Mutating a nanobody against an acidic face of a DUF3969 protein

This site on a DUF3969 family protein from Pseudomonadota poses a problem of mixed chemistry. Its helices carry many glutamates and an aspartate among leucines and other nonpolar residues, so a binder has to cover greasy surface without leaving carboxylates cut off from both water and polar partners.

Target sequence: MTRLNYSISDKQTSKFISLLTLGVLTALDKNLISIDEAEGFVFKPYLAKFLEQIDSDEKLIEIINLGCELEDVECLIPEQLQASIEELIQKTITVISQNEDFDRLIDKEINIVDD

Starting nanobody: QVQLVESGGGLVQAGGSLRLSCAASGFRSFLLHVAWFRRAPGKEREFVAYIYGSGGSTEYTDSVKGRFTISRDHAKNTVSLQMNSLRPEDTAVYYCAKLIGFVTVPYIYWGQGTRVTVSA

Co-folded model of the target and the binder:
Amino acid sequence: MTRLNYSISDKQTSKFISLLTLGVLTALDKNLISIDEAEGFVFKPYLAKFLEQIDSDEKLIEIINLGCELEDVECLIPEQLQASIEELIQKTITVISQNEDFDRLIDKEINIVDD
Amino acid sequence: QVQLVESGGGLVQAGGSLRLSCAASGFRSFLLHVAWFRRAPGKEREFVAYIYGSGGSTEYTDSVKGRFTISRDHAKNTVSLQMNSLRPEDTAVYYCAKLIGFVTVPYIYWGQGTRVTVSA
Repeated sequence: MTRLNYSISDKQTSKFISLLTLGVLTALDKNLISIDEAEGFVFKPYLAKFLEQIDSDEKLIEIINLGCELEDVECLIPEQLQASIEELIQKTITVISQNEDFDRLIDKEINIVDD
Repeated sequence: QVQLVESGGGLVQAGGSLRLSCAASGFRSFLLHVAWFRRAPGKEREFVAYIYGSGGSTEYTDSVKGRFTISRDHAKNTVSLQMNSLRPEDTAVYYCAKLIGFVTVPYIYWGQGTRVTVSA
């Protein structure tokens, strides 16, 4: 089985996850993926817990936690779903644009691992 | 169908303790954002305690700090409020509240409430 590896340091993790989250939210907004896929990828309680353990930005952690609730929004208050996705997009853009201490994501290599 | 059920209320003398519990069904992420509010006779509901996020951050109204502790149990999917050093002014109906939504005012799903009476 072929896998891709991409090594991210603790300090780079916040920026990587922020950019990944923005991409996933944009895909949700455009109906390119479902909430179920977003939960299988980025909106996981484990990821929020990991970000807390590495002392990541509190605003990013809250975005992940709110993303984990999107299924409840869809099921219980579906009229708020589109607005909720748009709000999370804006919050994520704000985190990226205002966080001066995020390390740059340059000179990173994707490694291909065969099993 | 969403349901929140509080338990643990009752009559207690001043200085005593009670532990309230809130169980929920119909939510996939119940424990992420849960609060306790209370309503004293003739007054509006007021915020008491809040637990949120995967790390379980907490906030309390000033009048209960140091006396009340909000906690959650992932195995039982419940949120509790430990109330120590109770005072007559803590007499109220206590409501569990699940907060959902990302707009300026979140949707709040309320339980039926549990009565706490603190006698002098």

All structures and effects on binding here are computed rather than measured, reflecting how a structure prediction model judges the interface. Numbering runs sequentially along each chain and follows no antibody scheme. Mutated residues always belong to the binder, and the partners they touch belong to the target.

1. R28K. Binder Arg28, in CDR1, lies against target Glu71 and forms a salt bridge with it, while its backbone hydrogen-bonds to Asp72. Predicted binding is essentially unchanged, and the starting design stays. Lysine reproduces these interactions, although binder Phe102 loses touch with target Val73. The guanidinium group apparently offers little here that an amine cannot.

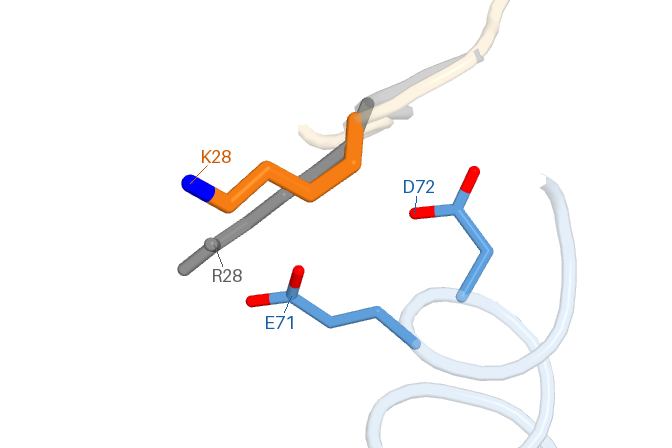
R28K beside target Glu71 and Asp72, with the old side chain in gray, the new one in orange and target residues in blue. The close-ups each come from a single predicted structure, whose polar contacts are dashed; a bond that most other predictions lack is treated as absent in the text.

2. G53R. Gly53 in CDR2 only grazes target Asn65. The variant ranks lower than the starting design and is dropped. It has no reliable pose, so the cause is uncertain. A long, charged side chain may be hard to accommodate at this point in the loop, even with acidic target residues nearby.

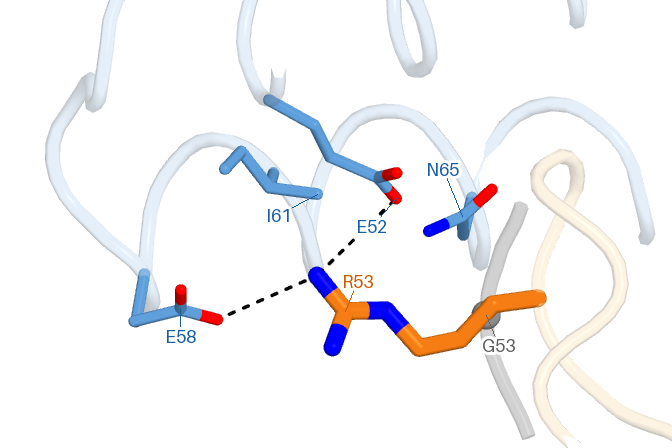
G53R with target Glu52, Glu58, Ile61 and Asn65.

3. F27K. The ring of Phe27 in CDR1 rests on target Leu76. The mutation is predicted to destabilize the complex, so phenylalanine stays. The binder cannot be placed with confidence, but a charged amine is plausibly a poor substitute for an aromatic ring against leucine.

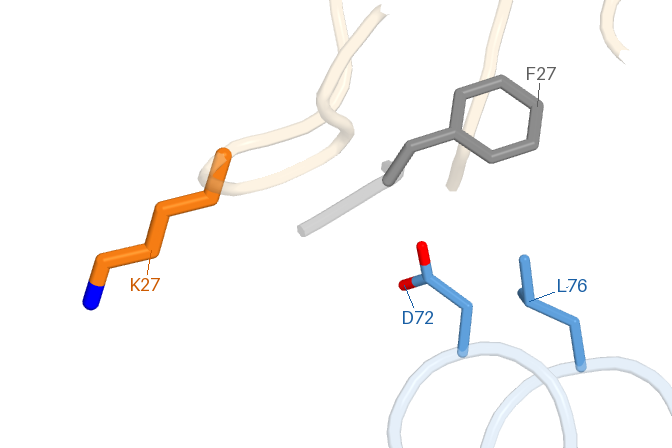
F27K laid onto the earlier design's pose, with target Asp72 and Leu76.

4. G55K. Gly55 in CDR2 hydrogen-bonds through its backbone to target Glu52. This variant ranks about level with the starting design and is not kept. Lysine preserves the bond and leans on Glu52 without forming a salt bridge, while binder Ile100 loses contact with target Ile77. Simply putting a positive charge near a glutamate seems to bring no net benefit.

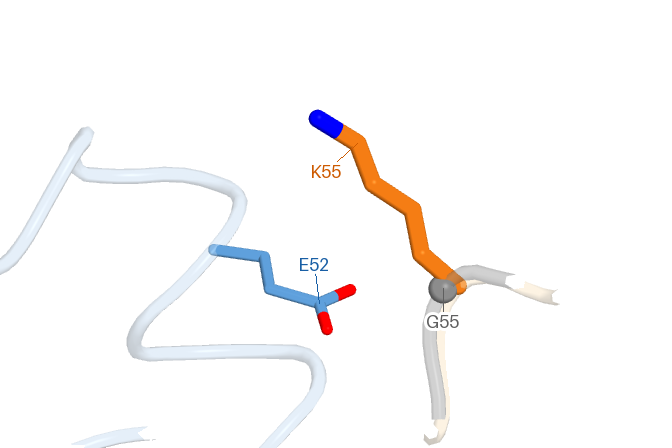
G55K next to target Glu52.

5. G53Y/G101E/F102D/Y109F. Phe102 in CDR3 spreads across target Leu66, Leu70, Val73, Ser84, Glu87 and Leu88. The others make only glancing contact: Gly53 with Asn65, Gly101 with Ile77 and Gln80, and Tyr109 with Leu76 and Ile77. There is no clear predicted gain or loss, and the starting design stays. In a shifted pose, Asp102 touches Leu66 and forms a salt bridge with Lys91, but sits near the like charge of Glu87. Tyr53 meets Asn65, Phe109 meets Leu76, and Glu101 finds no steady partner. Binder Arg28 gains a salt bridge to target Asp36 as CDR1 loses hydrogen bonds involving backbone atoms. New contacts may offset lost ones, or the Phe102 ring may matter less than its footprint suggests.

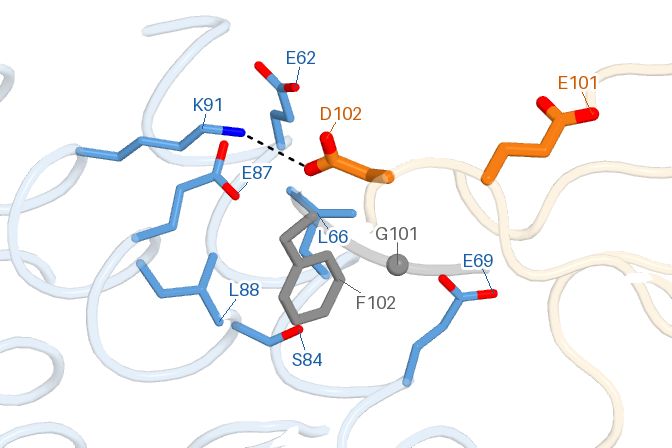
F102D and G101E with target Glu62, Leu66, Glu69, Ser84, Glu87, Leu88 and Lys91.

6. H33R/G53S/V103E/Y107L. His33 hydrogen-bonds to target Glu62 and Glu69, Gly53 brushes Asn65, and the Val103 backbone bonds to Glu87. Tyr107 lies against Ile77 and Gln80 and hydrogen-bonds to Glu79. Predicted binding is about the same, so none of these is carried forward. Arg33 contacts Leu66 and pairs with Glu69, but lacks the bond to Glu62. Glu103 keeps its backbone bond and pairs with Lys91, at the price of bringing its charge close to Glu87. Leu107 retains only Ile77, and Ser53 hardly reaches the target. The new salt bridges may just balance the repulsion and lost hydrogen bonds.

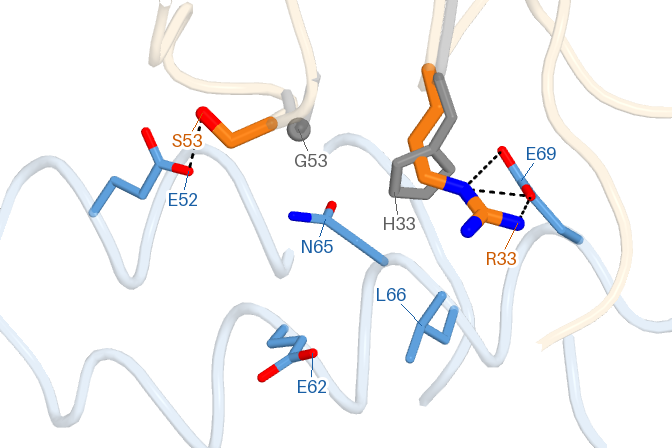
H33R and G53S with target Glu52, Glu62, Asn65, Leu66 and Glu69.

7. L32R. Leu32 in CDR1 sits against target Asn65 and Glu69. The result is a predicted loss, and leucine is retained. No dependable pose emerges. Although Glu69 offers an opposite charge, this position may depend on a close fit that the longer, strongly hydrated arginine cannot provide.

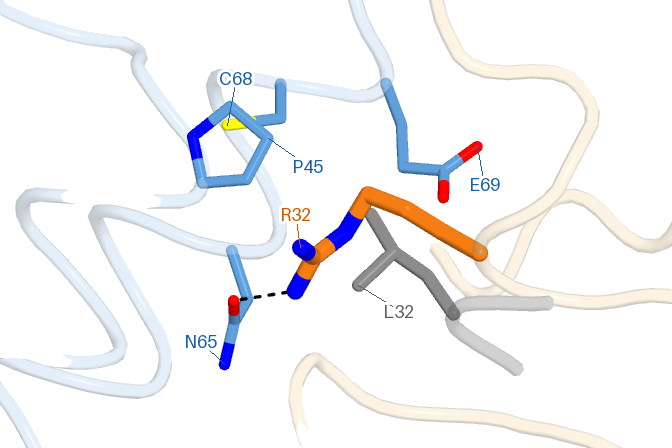
L32R with target Pro45, Asn65, Cys68 and Glu69.

8. I100R. Ile100 in CDR3 makes a nonpolar contact with target Ile77. Predicted binding is sharply reduced, and the mutation is discarded. The pose is too uncertain to assign new contacts. A likely explanation is the cost of pushing a charge against the hydrophobic patch of target Val73, Leu76 and Ile77.

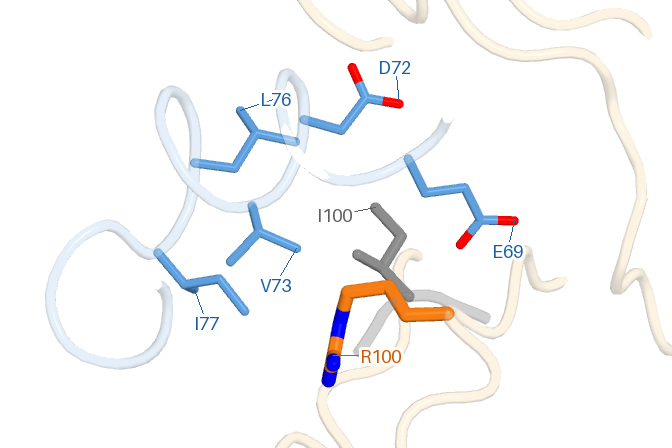
I100R with target Glu69, Asp72, Val73, Leu76 and Ile77.

9. S54W. Ser54 in CDR2 hydrogen-bonds to target Glu52. The mutation is predicted to stabilize the complex greatly, and this variant becomes the best design so far. Tryptophan gives up that bond and settles against Pro45, Ala48, Lys49 and Cys68, while its backbone hydrogen-bonds to Asn65. The broad indole probably buries nonpolar surface that serine is too small to cover, outweighing the lost bond and the loss of contact between binder Ile100 and target Ile77.

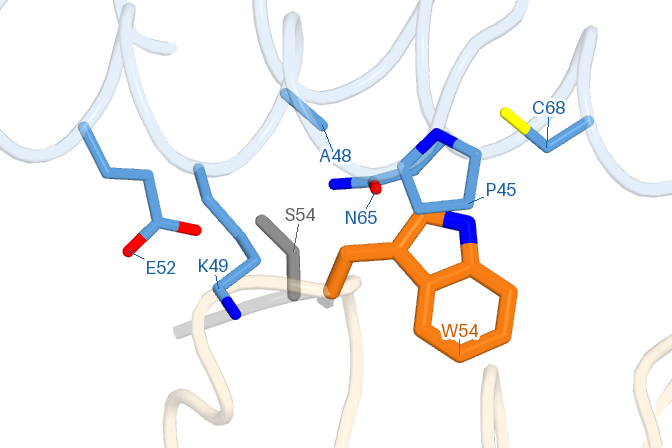
S54W with target Pro45, Ala48, Lys49, Glu52, Asn65 and Cys68.

10. G101L. In the Trp54 design, Gly101 of CDR3 has no steady contact with the target. The variant ranks lower and is set aside. Leucine only skims Leu66 and Glu69. Neighboring CDR3 residues pick up contacts with target Asp72, Gln80 and Glu87, but binder His33 no longer presses on Glu69 and Trp54 loses its backbone bond to Asn65. Glycine may allow a loop shape that helps seat the rest of the binder.

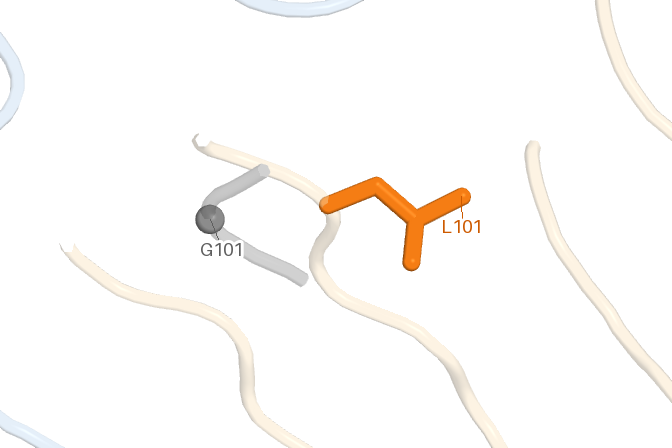
G101L with the old binder laid onto the new pose and no target residue close enough to be drawn.

11. R28L/S29T/G55I/Y107P. Arg28 pairs with target Glu71, Ser29 hydrogen-bonds to the backbone of Cys68, and both use their own backbones to bond to Asp72. Gly55 now just brushes Glu52, and Tyr107 rests on Ile77 and Gln80. Together the mutations give a large predicted loss and are not kept. Leu28 touches Glu71 and Asp72 without a salt bridge, and the Thr29 side chain bonds to Asp72 instead of Cys68. Ile55 meets Lys49 and Glu52, while Pro107 keeps only Ile77. Lost polar contacts, or backbone restrictions from proline and isoleucine, could be responsible, but their effects cannot be separated.

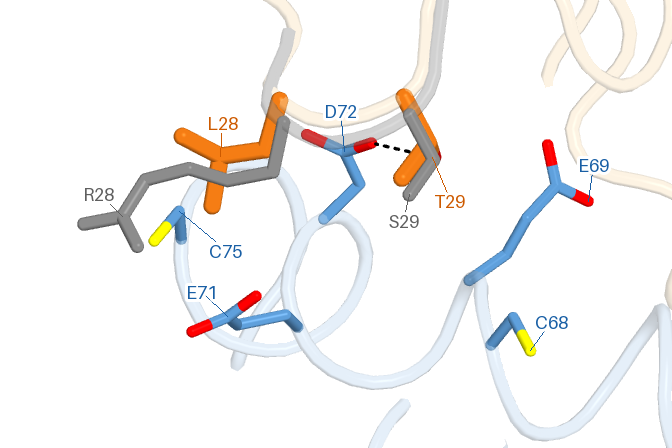
R28L and S29T with target Cys68, Glu69, Glu71, Asp72 and Cys75.

12. R28H/S29N/F102Q/V103T. Arg28 and Ser29 again start from their contacts with target Glu71, Asp72 and Cys68. In this background Phe102 rests only on Leu66, and the Val103 backbone bonds to Glu87. Predicted binding is improved, and all four mutations join Trp54 in the best design so far. His28 lies against Glu71 and Asp72, Asn29 preserves the bond to the Cys68 backbone, and both keep their backbone bonds to Asp72. Thr103 hydrogen-bonds to Glu87, which Gln102 scarcely reaches, and binder His33 gains a bond to target Glu62. Neutral hydrogen-bond donors seem to suit this acidic surface, though no single mutation can take the credit.

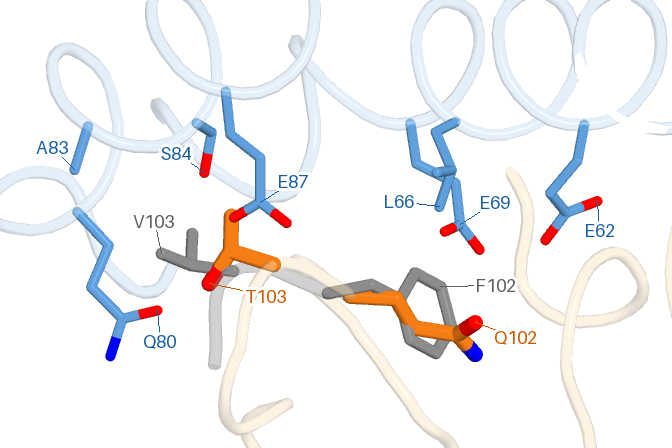
F102Q and V103T with target Glu62, Leu66, Glu69, Gln80, Ala83, Ser84 and Glu87.

13. H28R/W54S/Q102F/Y107L. His28 contacts target Glu71 and Asp72, and Trp54 covers Pro45, Ala48, Lys49 and Cys68. Gln102 grazes Glu87, and Tyr107 touches Ile77. The variant ranks far lower than the best design so far, which stays. It yields no trustworthy pose. Removal of the indole is the leading suspect, given the effect of S54W alone, although the other mutations may contribute.

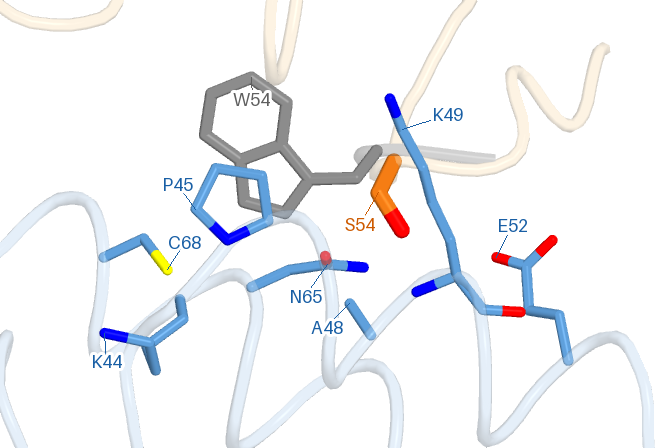
W54S laid onto the earlier design's pose, with target Lys44, Pro45, Ala48, Lys49, Glu52, Asn65 and Cys68.

14. F27R/L32I/G55A/I100L. Phe27 sits on target Leu76, Leu32 on Cys68 and Glu69, and Ile100 now on Val73, while the Gly55 backbone bonds to Glu52. This set is predicted to diminish binding greatly and is dropped. The pose shifts, leaving Arg27 with no stable partner and separating binder Val2 from Leu76. Ile32 moves to Asn65 and Leu66, Ala55 loses the Glu52 bond, and binder His28 and Asn29 lose their bonds to Asp72 and Cys68, respectively. Leu100 reaches Glu69, Asp72, Val73 and Leu76, yet this wider contact does not rescue the variant. Together with F27K, the result suggests that a positive charge is unsuitable at position 27, although that mutation is not isolated here.

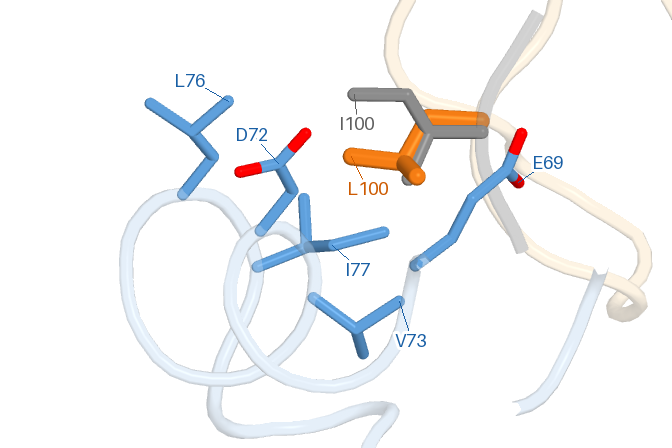
I100L with target Glu69, Asp72, Val73, Leu76 and Ile77.

15. G55R. Gly55 holds target Glu52 through a backbone hydrogen bond. Predicted binding is reduced, so glycine remains. Arginine lies along Glu52 with neither that bond nor a salt bridge. Binder Leu32 loses contact with target Cys68, although His28 gains a bond to Glu71. Lysine keeps the backbone bond and has little effect in variant 4, so the bond may matter more than charge, with the caveat that the two backgrounds differ.

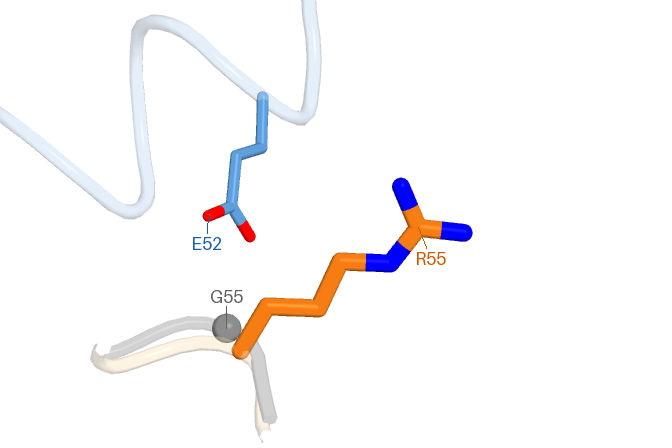
G55R next to target Glu52.

16. L32F/G53Y/L99Q/Y109R. Leu32 contacts target Cys68 and Glu69, and Tyr109 rests on Leu76. Gly53 and Leu99 lightly brush Asn65 and Glu69, respectively. The predicted loss is large, and the best design so far stands. Phe32 touches only Asn65, Tyr53 meets Glu62 and Asn65, Gln99 stays marginal, and Arg109 has no lasting contact. Binder Trp54 loses Cys68 and His33 loses Glu62 and Asn65, despite new hydrogen bonds from His28 and Thr103. Since G53Y is tolerated within variant 5, crowding by two rings near Asn65, or reduced cover on Leu76, seems likelier than an effect of tyrosine alone.

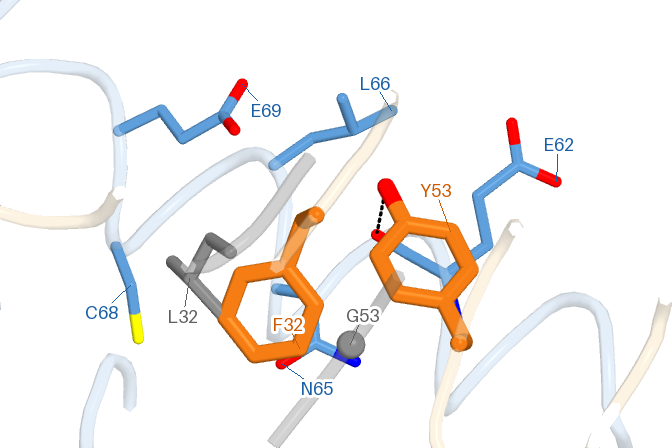
L32F and G53Y with target Glu62, Asn65, Leu66, Cys68 and Glu69.

17. F27R/H28R/G55R/Y109W. Phe27 and Tyr109 both lie against target Leu76, His28 contacts Glu71 and Asp72, and Gly55 bonds to Glu52. The combination is predicted to destabilize the complex severely and is not adopted. Without a credible pose, contacts cannot explain the result. It does agree with the predicted losses from G55R alone and from other variants with a positive charge at position 27.

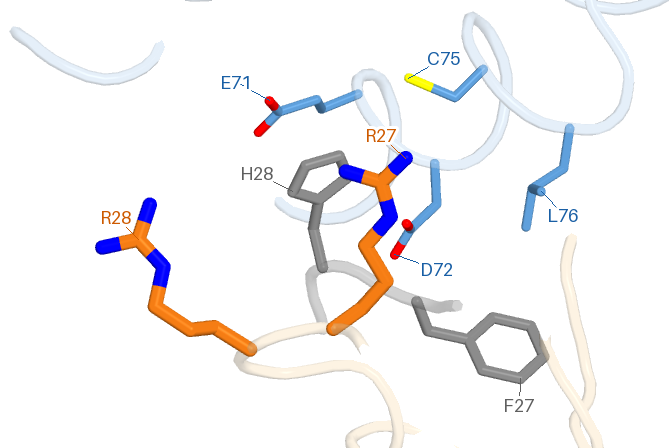
H28R and F27R laid onto the earlier design's pose, with target Glu71, Asp72, Cys75 and Leu76.

The best design overall is variant 12, which carries R28H/S29N/S54W/F102Q/V103T. It ranks far higher than the starting nanobody, and its interface is predicted with moderate confidence.

Final sequence: QVQLVESGGGLVQAGGSLRLSCAASGFHNFLLHVAWFRRAPGKEREFVAYIYGWGGSTEYTDSVKGRFTISRDHAKNTVSLQMNSLRPEDTAVYYCAKLIGQTTVPYIYWGQGTRVTVSA

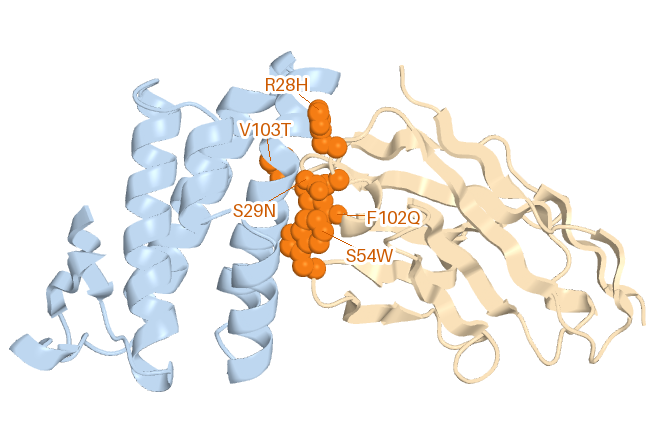
The final complex, with the target in pale blue, the binder in pale orange and side chains that differ from the start as orange spheres.

Against this target, the predictions favor covering nonpolar patches while supplying hydrogen bonds to the acidic residues around them. The clearest preference is for a large aromatic side chain, tryptophan, at binder position 54, over target Pro45, Ala48, Lys49 and Cys68. A second patch, target Val73, Leu76 and Ile77, is covered by hydrophobic and aromatic binder residues: Val2, Phe27, Ile100, Tyr107 and Tyr109. Leucine remains the favored residue at position 32, against target Cys68 and Glu69.

The polar side of the modelled interface rests on binder His33 bonding to target Glu62 and Glu69, Lys98 pairing with Glu69, and the backbone at positions 28 and 29 bonding to Asp72. Binder His28, Asn29, Gln102 and Thr103 are favored as a group, so neither a salt bridge at 28 nor a ring at 102 appears essential. No replacement tried improves on glycine at 53, 55 or 101. Above all, the predictions argue against adding positive charge merely because the target is acidic: lysine at 27 and arginine at 32, 53, 55 or 100 each reduce predicted binding on their own.